Side-chain replacements in a minibinder against a DUF4440 domain-containing protein

Target, a DUF4440 domain-containing protein from Alteromonadales: MEKLIAILFLFFSVSAFSSEESLVQEMKKMDSKVFESFNQCADETQLKIHESYFSNNVEFYHDNGGVTWDRESMLNNTKNFACGKYTRTLIEETFQAYPIKDFGAMTEGVHKFCHLDNGTCDGKAKFLMVWQNTNGIWQVTRVLSYGHLPN

Starting binder, 68 residues: MTLIERQFDILYRAATPEQRRQLRETLADARRYLAERGIDPDDDKALVSAFNDLVHERMPGYLALFAF

Here is the predicted structure of the unmutated complex.
């Protein structure tokens, strides 16, 4: 009887690990955290939370905004173009995530920008983000945001 | 380079000739808005904020093209 109980505990442990959240679900959760804080970034506390998801040397390649080479410059653009004006919404069915061996992940998709005051969506774009995992902590190291179209 | 100079340059370079005219007018009006309220029209942070708000109001959807 004791051996059967031990086998059941091992089987439950293996089953629990085998039901681990997929990379796509994990990265979608991370995407939501990044943009929940972005969507509230008129609040300085939320802007600090948003900042924490990016590496200090993040590179951001924006087709209309140009390139920023560090987190501070990226955040200045965020404040000047979006905070208090637009929210970002992921078009969920477009989201994809891919592992990067021994580093982290890539995410890509389509997102739209909606007017904070009335919810009218004024723009749409494609994105690709490179995420580094350091000891279980995810940070964005590269952003490509492109194909910005008016609504 | 001041914050307003950088902000204006980014928006101006991406703009059509008509949008460039609107941006120049909007910057002038942002300075006037500050002056009417007793705020130094060359206060860099105040000017960037007023300019961005007026661009957002007058040029629907334009700032969304830079948002993220």
């Amino acid at each position: 009887m004791e051996k059967l109980i031990a086998i059941l505990f091992l089987f439950f442990s293996v089953s629990a690990f085998s039901s681990e959240e997929s990379l796509v679900q994990e990265m979608k959760k991370m995407d939501s955290k990044v943009f929940e804080s972005f969507n509230q970034c008129a609040d300085e506390t939320q802007l600090k939370i948003h900042e924490s998801y990016f590496s200090n040397n993040v590179e951001f390649y924006h087709d209309n905004g140009g390139v920023t080479w560090d987190r501070e410059s990226m955040l200045n653009n965020t404040k000047n173009f979006a905070c208090g004006k637009y929210t970002r919404t992921l078009i969920e069915e477009t989201f994809q995530a891919y592992p990067i061996k021994d580093f982290g992940a890539m995410t890509e998709g389509v997102h739209k920008f909606c007017h904070l005051d009335n919810g009218t969506c004024d723009g749409k774009a494609k994105f690709l983000m490179v995420w580094q995992n350091t000891n279980g902590i995810w940070q964005v190291t590269r952003v490509l945001s492109y194909g910005h179209l008016p609504n | 380079m001041t914050l307003i100079e950088r902000q204006f340059d980014i928006l101006y370079r991406a703009a059509t000739p008509e949008q460039r005219r609107q941006l120049r007018e909007t910057l002038a009006d942002a300075r006037r808005y500050l002056a009417e309220r007793g705020i130094d029209p060359d206060d860099d942070k105040a000017l960037v904020s007023a300019f961005n708000d007026l661009v957002h109001e007058r040029m629907p959807g334009y700032l969304a093209l830079f948002a993220f």

The site on the target includes an aromatic cluster (F35, F38, F60, H111 and F113), a helical stretch carrying N77, N80 and F81, and nearby residues such as N64, K85, Y86 and H115. The binder meets it with helices 1, 3 and 4 and its terminal residue, F68. All structures and effects on binding are computational judgments drawn from predicted complexes, not measurements. Each mutant is built on and compared with the baseline, the best design up to that point.

(1) R6F replaces an arginine in binder helix 1 that hydrogen-bonds to target N77. Once this mutant is considered, binding is expected to decrease sharply, and the starting design remains the baseline. The phenylalanine only grazes N77, and binder H56 loses its hold on target H115. A ring with no hydrogen-bond donor is probably a poor substitute for arginine beside this amide.

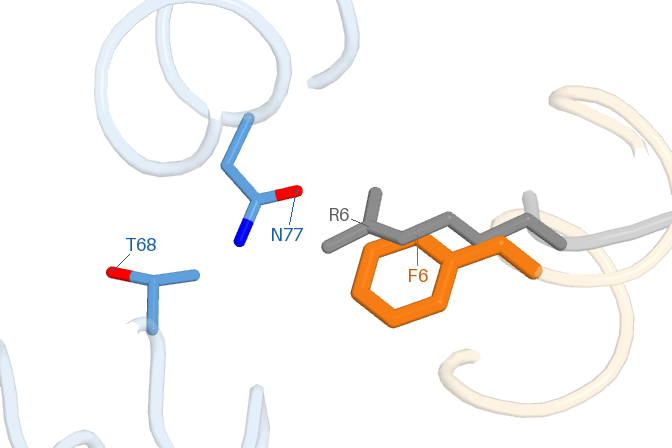
R6F beside target T68 and N77, with the old side chain in gray, the new one in orange and target residues in blue. Here and below, any dashes link polar atoms that lie close in one sampled model; some don't hold up in repeat predictions, and the text doesn't count them.

(2) G61D adds a side chain in binder helix 4, where glycine hardly reaches target Y86 and D122. After G61D, the binder is predicted to bind more tightly, and the mutant becomes the baseline. The aspartate hydrogen-bonds to target H115, taking over from binder H56, and the backbone of binder P60 gains a bond to target Y86. These gains appear to outweigh placing a negative charge against target D122.

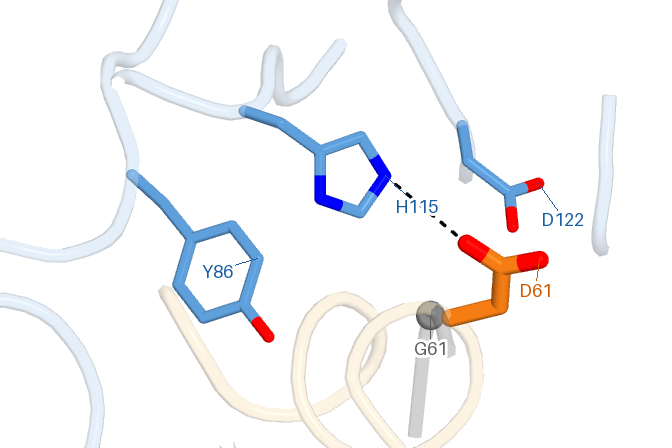
G61D with target Y86, H115 and D122.

(3) R13T+F66Q changes an arginine in binder helix 1 with no consistent target contact and a phenylalanine in helix 4 that rests on target N64, G65 and F81. This form is predicted to perform far worse than the baseline. The complex cannot be placed reliably, so no new contacts can be read. Losing the ring next to F81 is a plausible cause, although the two replacements are not separated.

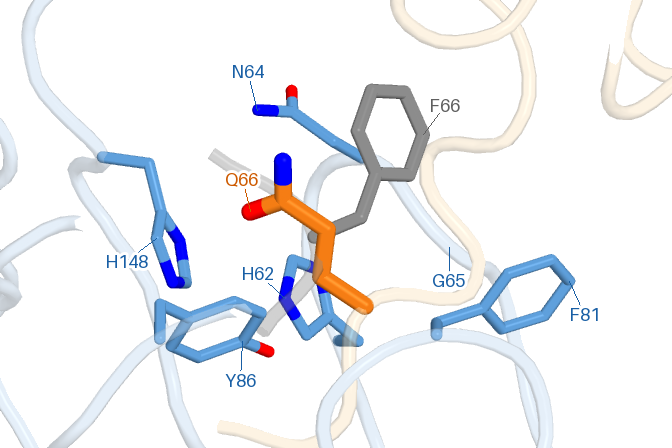
F66Q with target H62, N64, G65, F81, Y86 and H148.

(4) R6A+L65I alters the binder arginine bonded to target N77 and a helix 4 leucine that lies against target H148 and P150, its backbone bonded to target N64. Binding is expected to fall steeply relative to the baseline, and no dependable binding arrangement emerges. Alanine cannot make the N77 bond, and β-branched isoleucine fits helices less readily than leucine, so either could contribute.

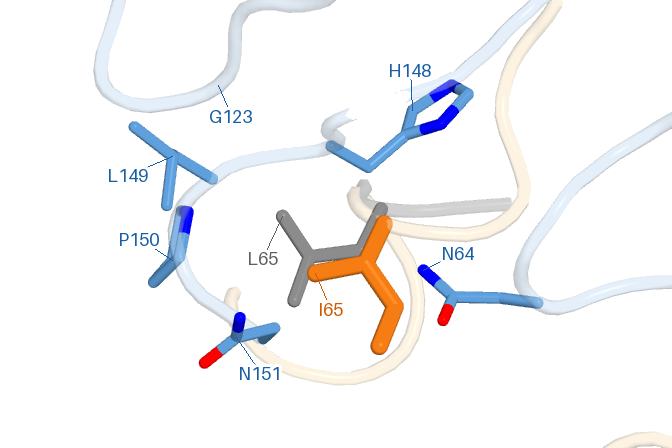
L65I with target N64, H148, L149, P150 and N151.

(5) L65A shortens the same leucine, the partner of target H148 and P150. The binder is predicted to bind much more loosely. Alanine retains the contact with H148 and the backbone bond to target N64, and adds one to target H62, but it no longer reaches P150. Binder Q7 also loses a bond that it makes in the baseline to the backbone of target N80. A methyl group may simply be too short for this position.

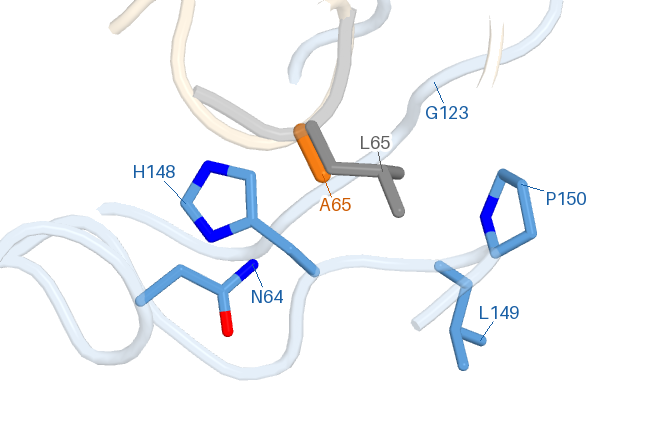
L65A with target N64, H148, L149 and P150.

(6) L11F+L63G changes two binder leucines: L11 in helix 1 touches target F81, and L63 in helix 4 touches both F81 and target Y86. The predicted performance is worse than that of the baseline. F11 still meets F81, whereas G63 leaves it and only skims Y86, which gains a hydrogen bond from binder H56. Lost nonpolar packing and the flexibility of glycine in a helix may be responsible, but a cost from F11 cannot be excluded.

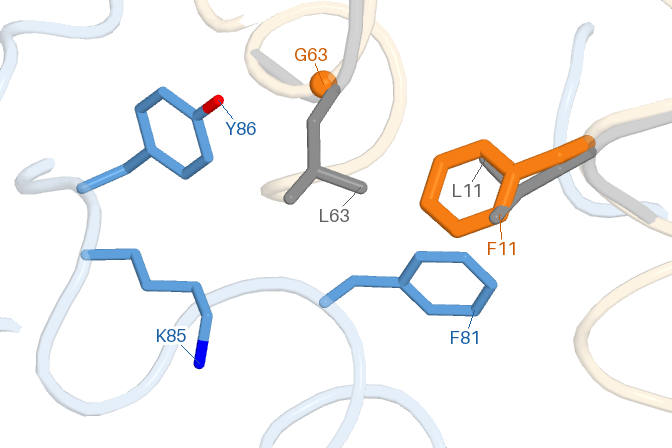
L11F+L63G with target F81, K85 and Y86.

(7) F68W enlarges the binder's terminal residue, which sits among target F35, F38, F60, H111, F113 and V143, with backbone bonds to target S145 and H148. Binding is expected to decrease relative to the baseline. Tryptophan keeps all these partners and also reaches target F54 and M129. The added contacts do not account for the decline, though the larger ring may crowd a pocket already well filled by phenylalanine.

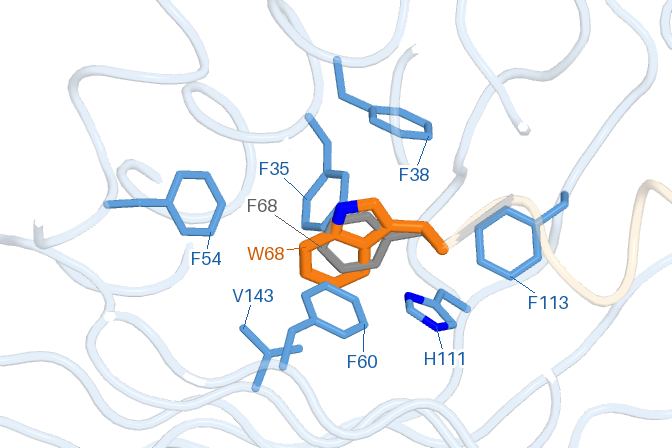
F68W among target F35, F38, F54, F60, H111, F113 and V143.

(8) L63W replaces the binder leucine lying against target F81 and Y86. The modelled result is much looser binding. Tryptophan touches both rings and target K85, and hydrogen-bonds to the F81 backbone, while the bond from binder Q7 to target N80 is lost. Together with mutant 6, this suggests that a medium-sized side chain suits the space better than either extreme.

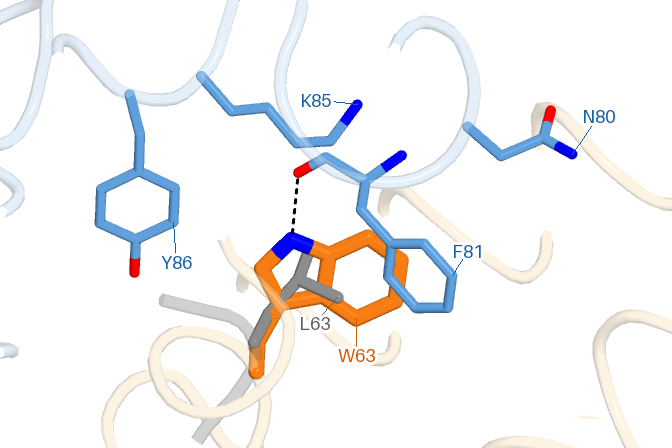
L63W with target N80, F81, K85 and Y86.

(9) A67M lengthens an alanine in binder helix 4 that contacts target Y86 and F113. Against the target, this form is predicted to fare far worse than the baseline. Methionine extends to target F81 and A82, and new backbone bonds form along the binder's end. However, binder A64 loses its backbone bond to Y86, and binder Q7 separates from target N80. The extra bulk probably shifts how helix 4 is seated.

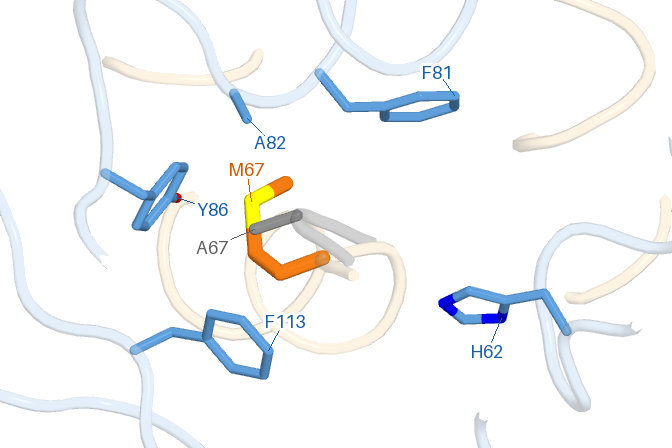
A67M with target H62, F81, A82, Y86 and F113.

(10) L11Y puts a tyrosine in place of the leucine in binder helix 1 that touches target F81. Binding is expected to drop substantially. Tyrosine stays on F81, but binder Q7 and N52 both lose their bonds to the backbone of target N80, with Q7 bonding to its side chain instead. A bulky ring here may disturb how helices 1 and 3 meet the target, which would also fit mutant 6.

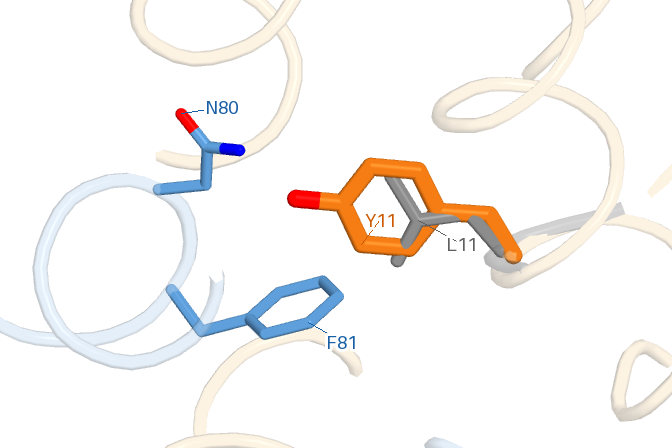
L11Y with target N80 and F81.

(11) F66H changes the binder ring that lies against target N64, G65 and F81. After this replacement, the binder is predicted to bind far more weakly, and the model finds no trustworthy placement for it. Histidine is aromatic but smaller and more polar. The single replacement implies that this patch favors a nonpolar ring, in keeping with mutant 3.

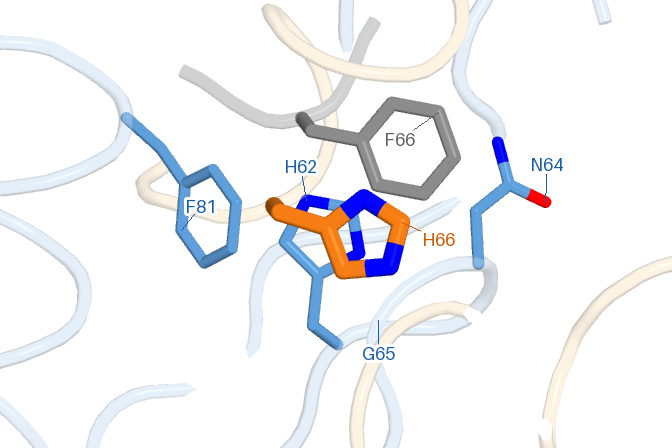
F66H with target H62, N64, G65 and F81.

(12) P60E+F68H replaces a proline in binder helix 4, whose backbone bonds to target Y86, and the phenylalanine seated in the target's aromatic pocket. This form is predicted to perform far below the baseline, with a complex too uncertain to yield contacts. Burying a polar imidazole among phenylalanines is probably costly, but removing proline may also alter the helix, and neither replacement is tested alone.

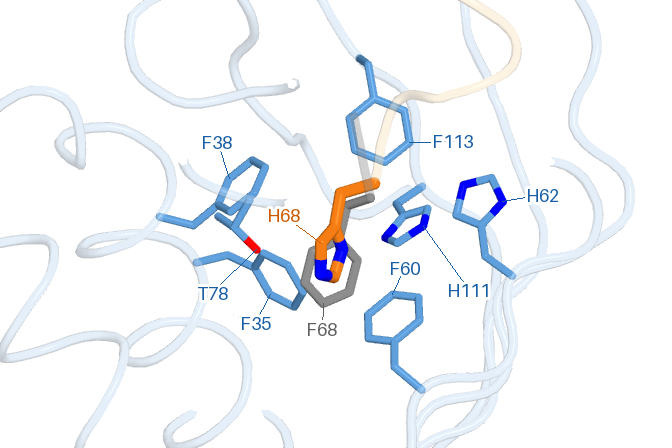
F68H with target F35, F38, F60, H62, H111 and F113.

(13) L3E+L65K changes a leucine in binder helix 1 with no lasting target contact and the helix 4 leucine against target H148 and P150. Binding is expected to increase, and both replacements enter the baseline. E3 lightly brushes target N76 and N80. K65 gives up the leucine's contacts and bonds to target H62 through its backbone, while binder A14 gains contact with target N64. Binder Q7 and N52 lose their bonds to the N80 backbone, and binder D53 loses its salt bridge to target K85.

The contacts do not readily explain the gain, and neither replacement can be credited alone. Packing against P150 is evidently dispensable, so position 65 may instead favor a longer side chain without β-branching.

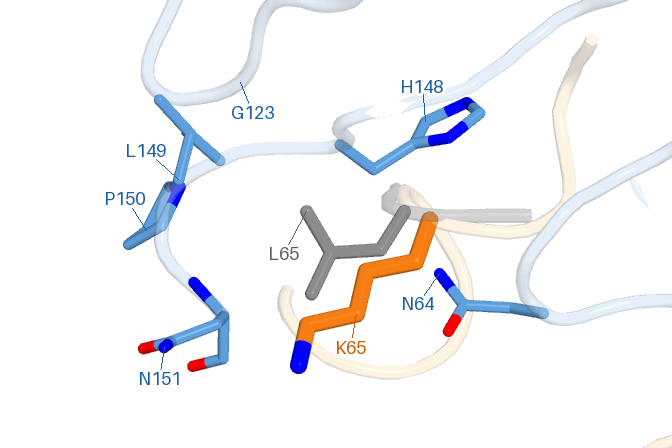
L65K with target N64, H148, L149, P150 and N151.

(14) D61G removes the binder aspartate that bonds to target H115 and lies near target D122. The binder is predicted to bind more loosely than the baseline. Glycine makes only glancing contacts, and binder P60 loses its backbone bond to target Y86, although the salt bridge from binder D53 to target K85 returns. This mirrors mutant 2 and supports the inference that the H115 bond is worth the nearby like charge.

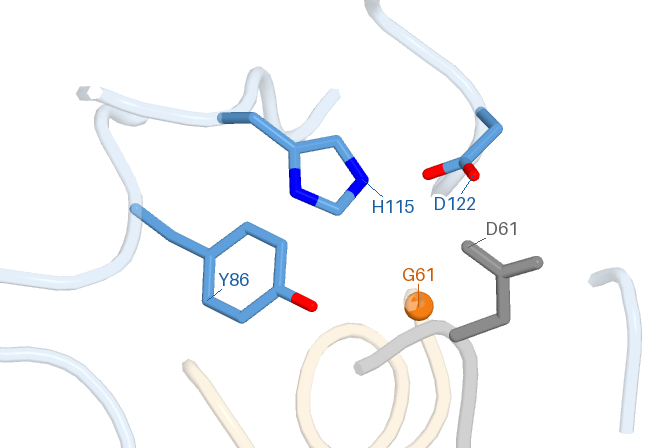
D61G with target Y86, H115 and D122.

(15) N52Y+F66Y replaces an asparagine in binder helix 3 hydrogen-bonded to target N80 and the phenylalanine against target N64, G65 and F81. The predicted performance is far worse than that of the baseline. Y52 lies against N80 and F81 without the hydrogen bond, and Y66 keeps the same neighbors. Binder R6 loses its bond to target N77, and binder Q7 leaves N80 and F81. Added bulk around F81 may push helix 1 away, though either tyrosine could be the cause.

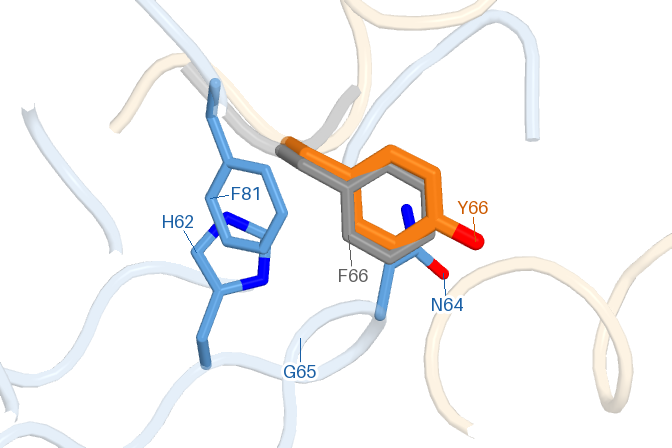
F66Y with target H62, N64, G65 and F81.

(16) Q7S shortens a glutamine in binder helix 1 that rests on target N80 and F81. Binding is expected to increase, and the replacement is carried forward. Serine scarcely touches either residue, but binder E3 now contacts target N76 and hydrogen-bonds to N80. Binder N52 loses its bond to N80 and gains contact with F81. The smaller side chain probably lets its neighbors settle against the target helix.

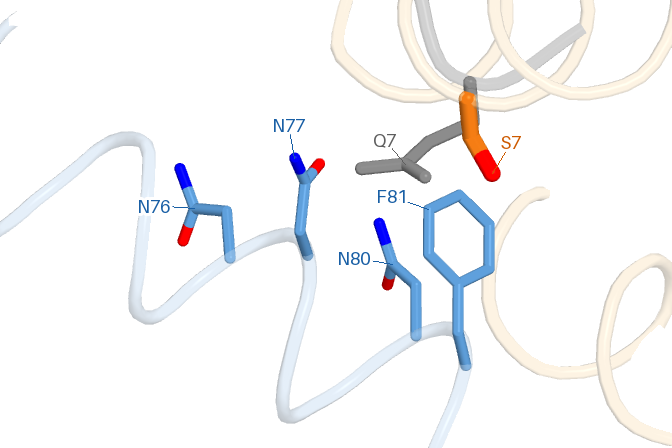
Q7S with target N76, N77, N80 and F81.

(17) I10M replaces an isoleucine in binder helix 1 that touches target G65 and F81. After I10M, the binder is predicted to bind more loosely, and the baseline is retained. Methionine keeps both contacts and extends to target N77, while binder R6 loses its bond to that residue. The longer chain may intrude on the arginine's approach.

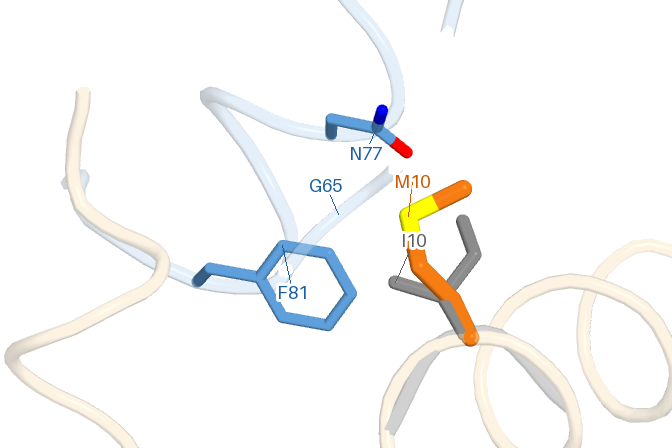
I10M with target G65, N77 and F81.

The best design overall is mutant 16, which carries L3E+Q7S+G61D+L65K. It is predicted to bind far better than the starting design, and its interface is modelled with confidence.

Final binder: MTEIERSFDILYRAATPEQRRQLRETLADARRYLAERGIDPDDDKALVSAFNDLVHERMPDYLAKFAF

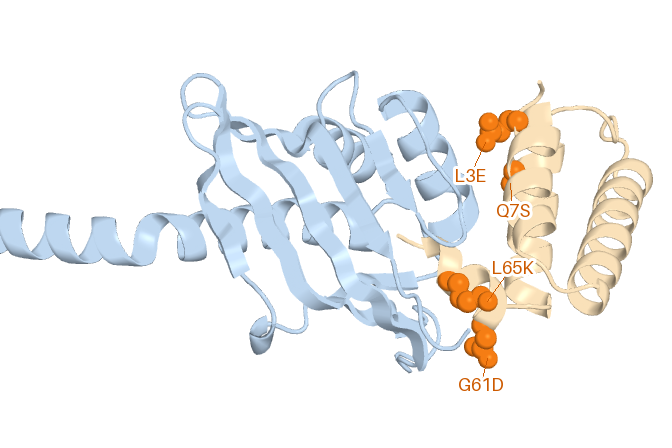
The final complex, with the target in pale blue, the binder in pale orange and the side chains that differ from the start as orange spheres.

For this target, the predictions favor a nonpolar core of closely matched size. Binder F68 fills the aromatic pocket and bonds through its backbone to target S145 and H148. Binder I10, L11, L63 and F66 surround target F81, and a small alanine at binder position 67 fits against target Y86 and F113.

Around that core, the predictions favor binder R6 bonded to target N77, binder D61 bonded to target H115, and a small serine at position 7, which appears to leave room for binder E3 to reach target N80. Lysine is accommodated at binder position 65, although it is tested only together with E3. Binder N52, D53 and H56 complete the interface along target N80, F81, K85 and Y86.

The predictions disfavor larger or longer side chains at binder positions 10, 11, 63, 67 and 68, a polar ring at 66, phenylalanine at 6, glycine at 61 and alanine at 65. Extra contacts alone are a poor guide, since several bulkier replacements touch more of the target and are still predicted to bind less well.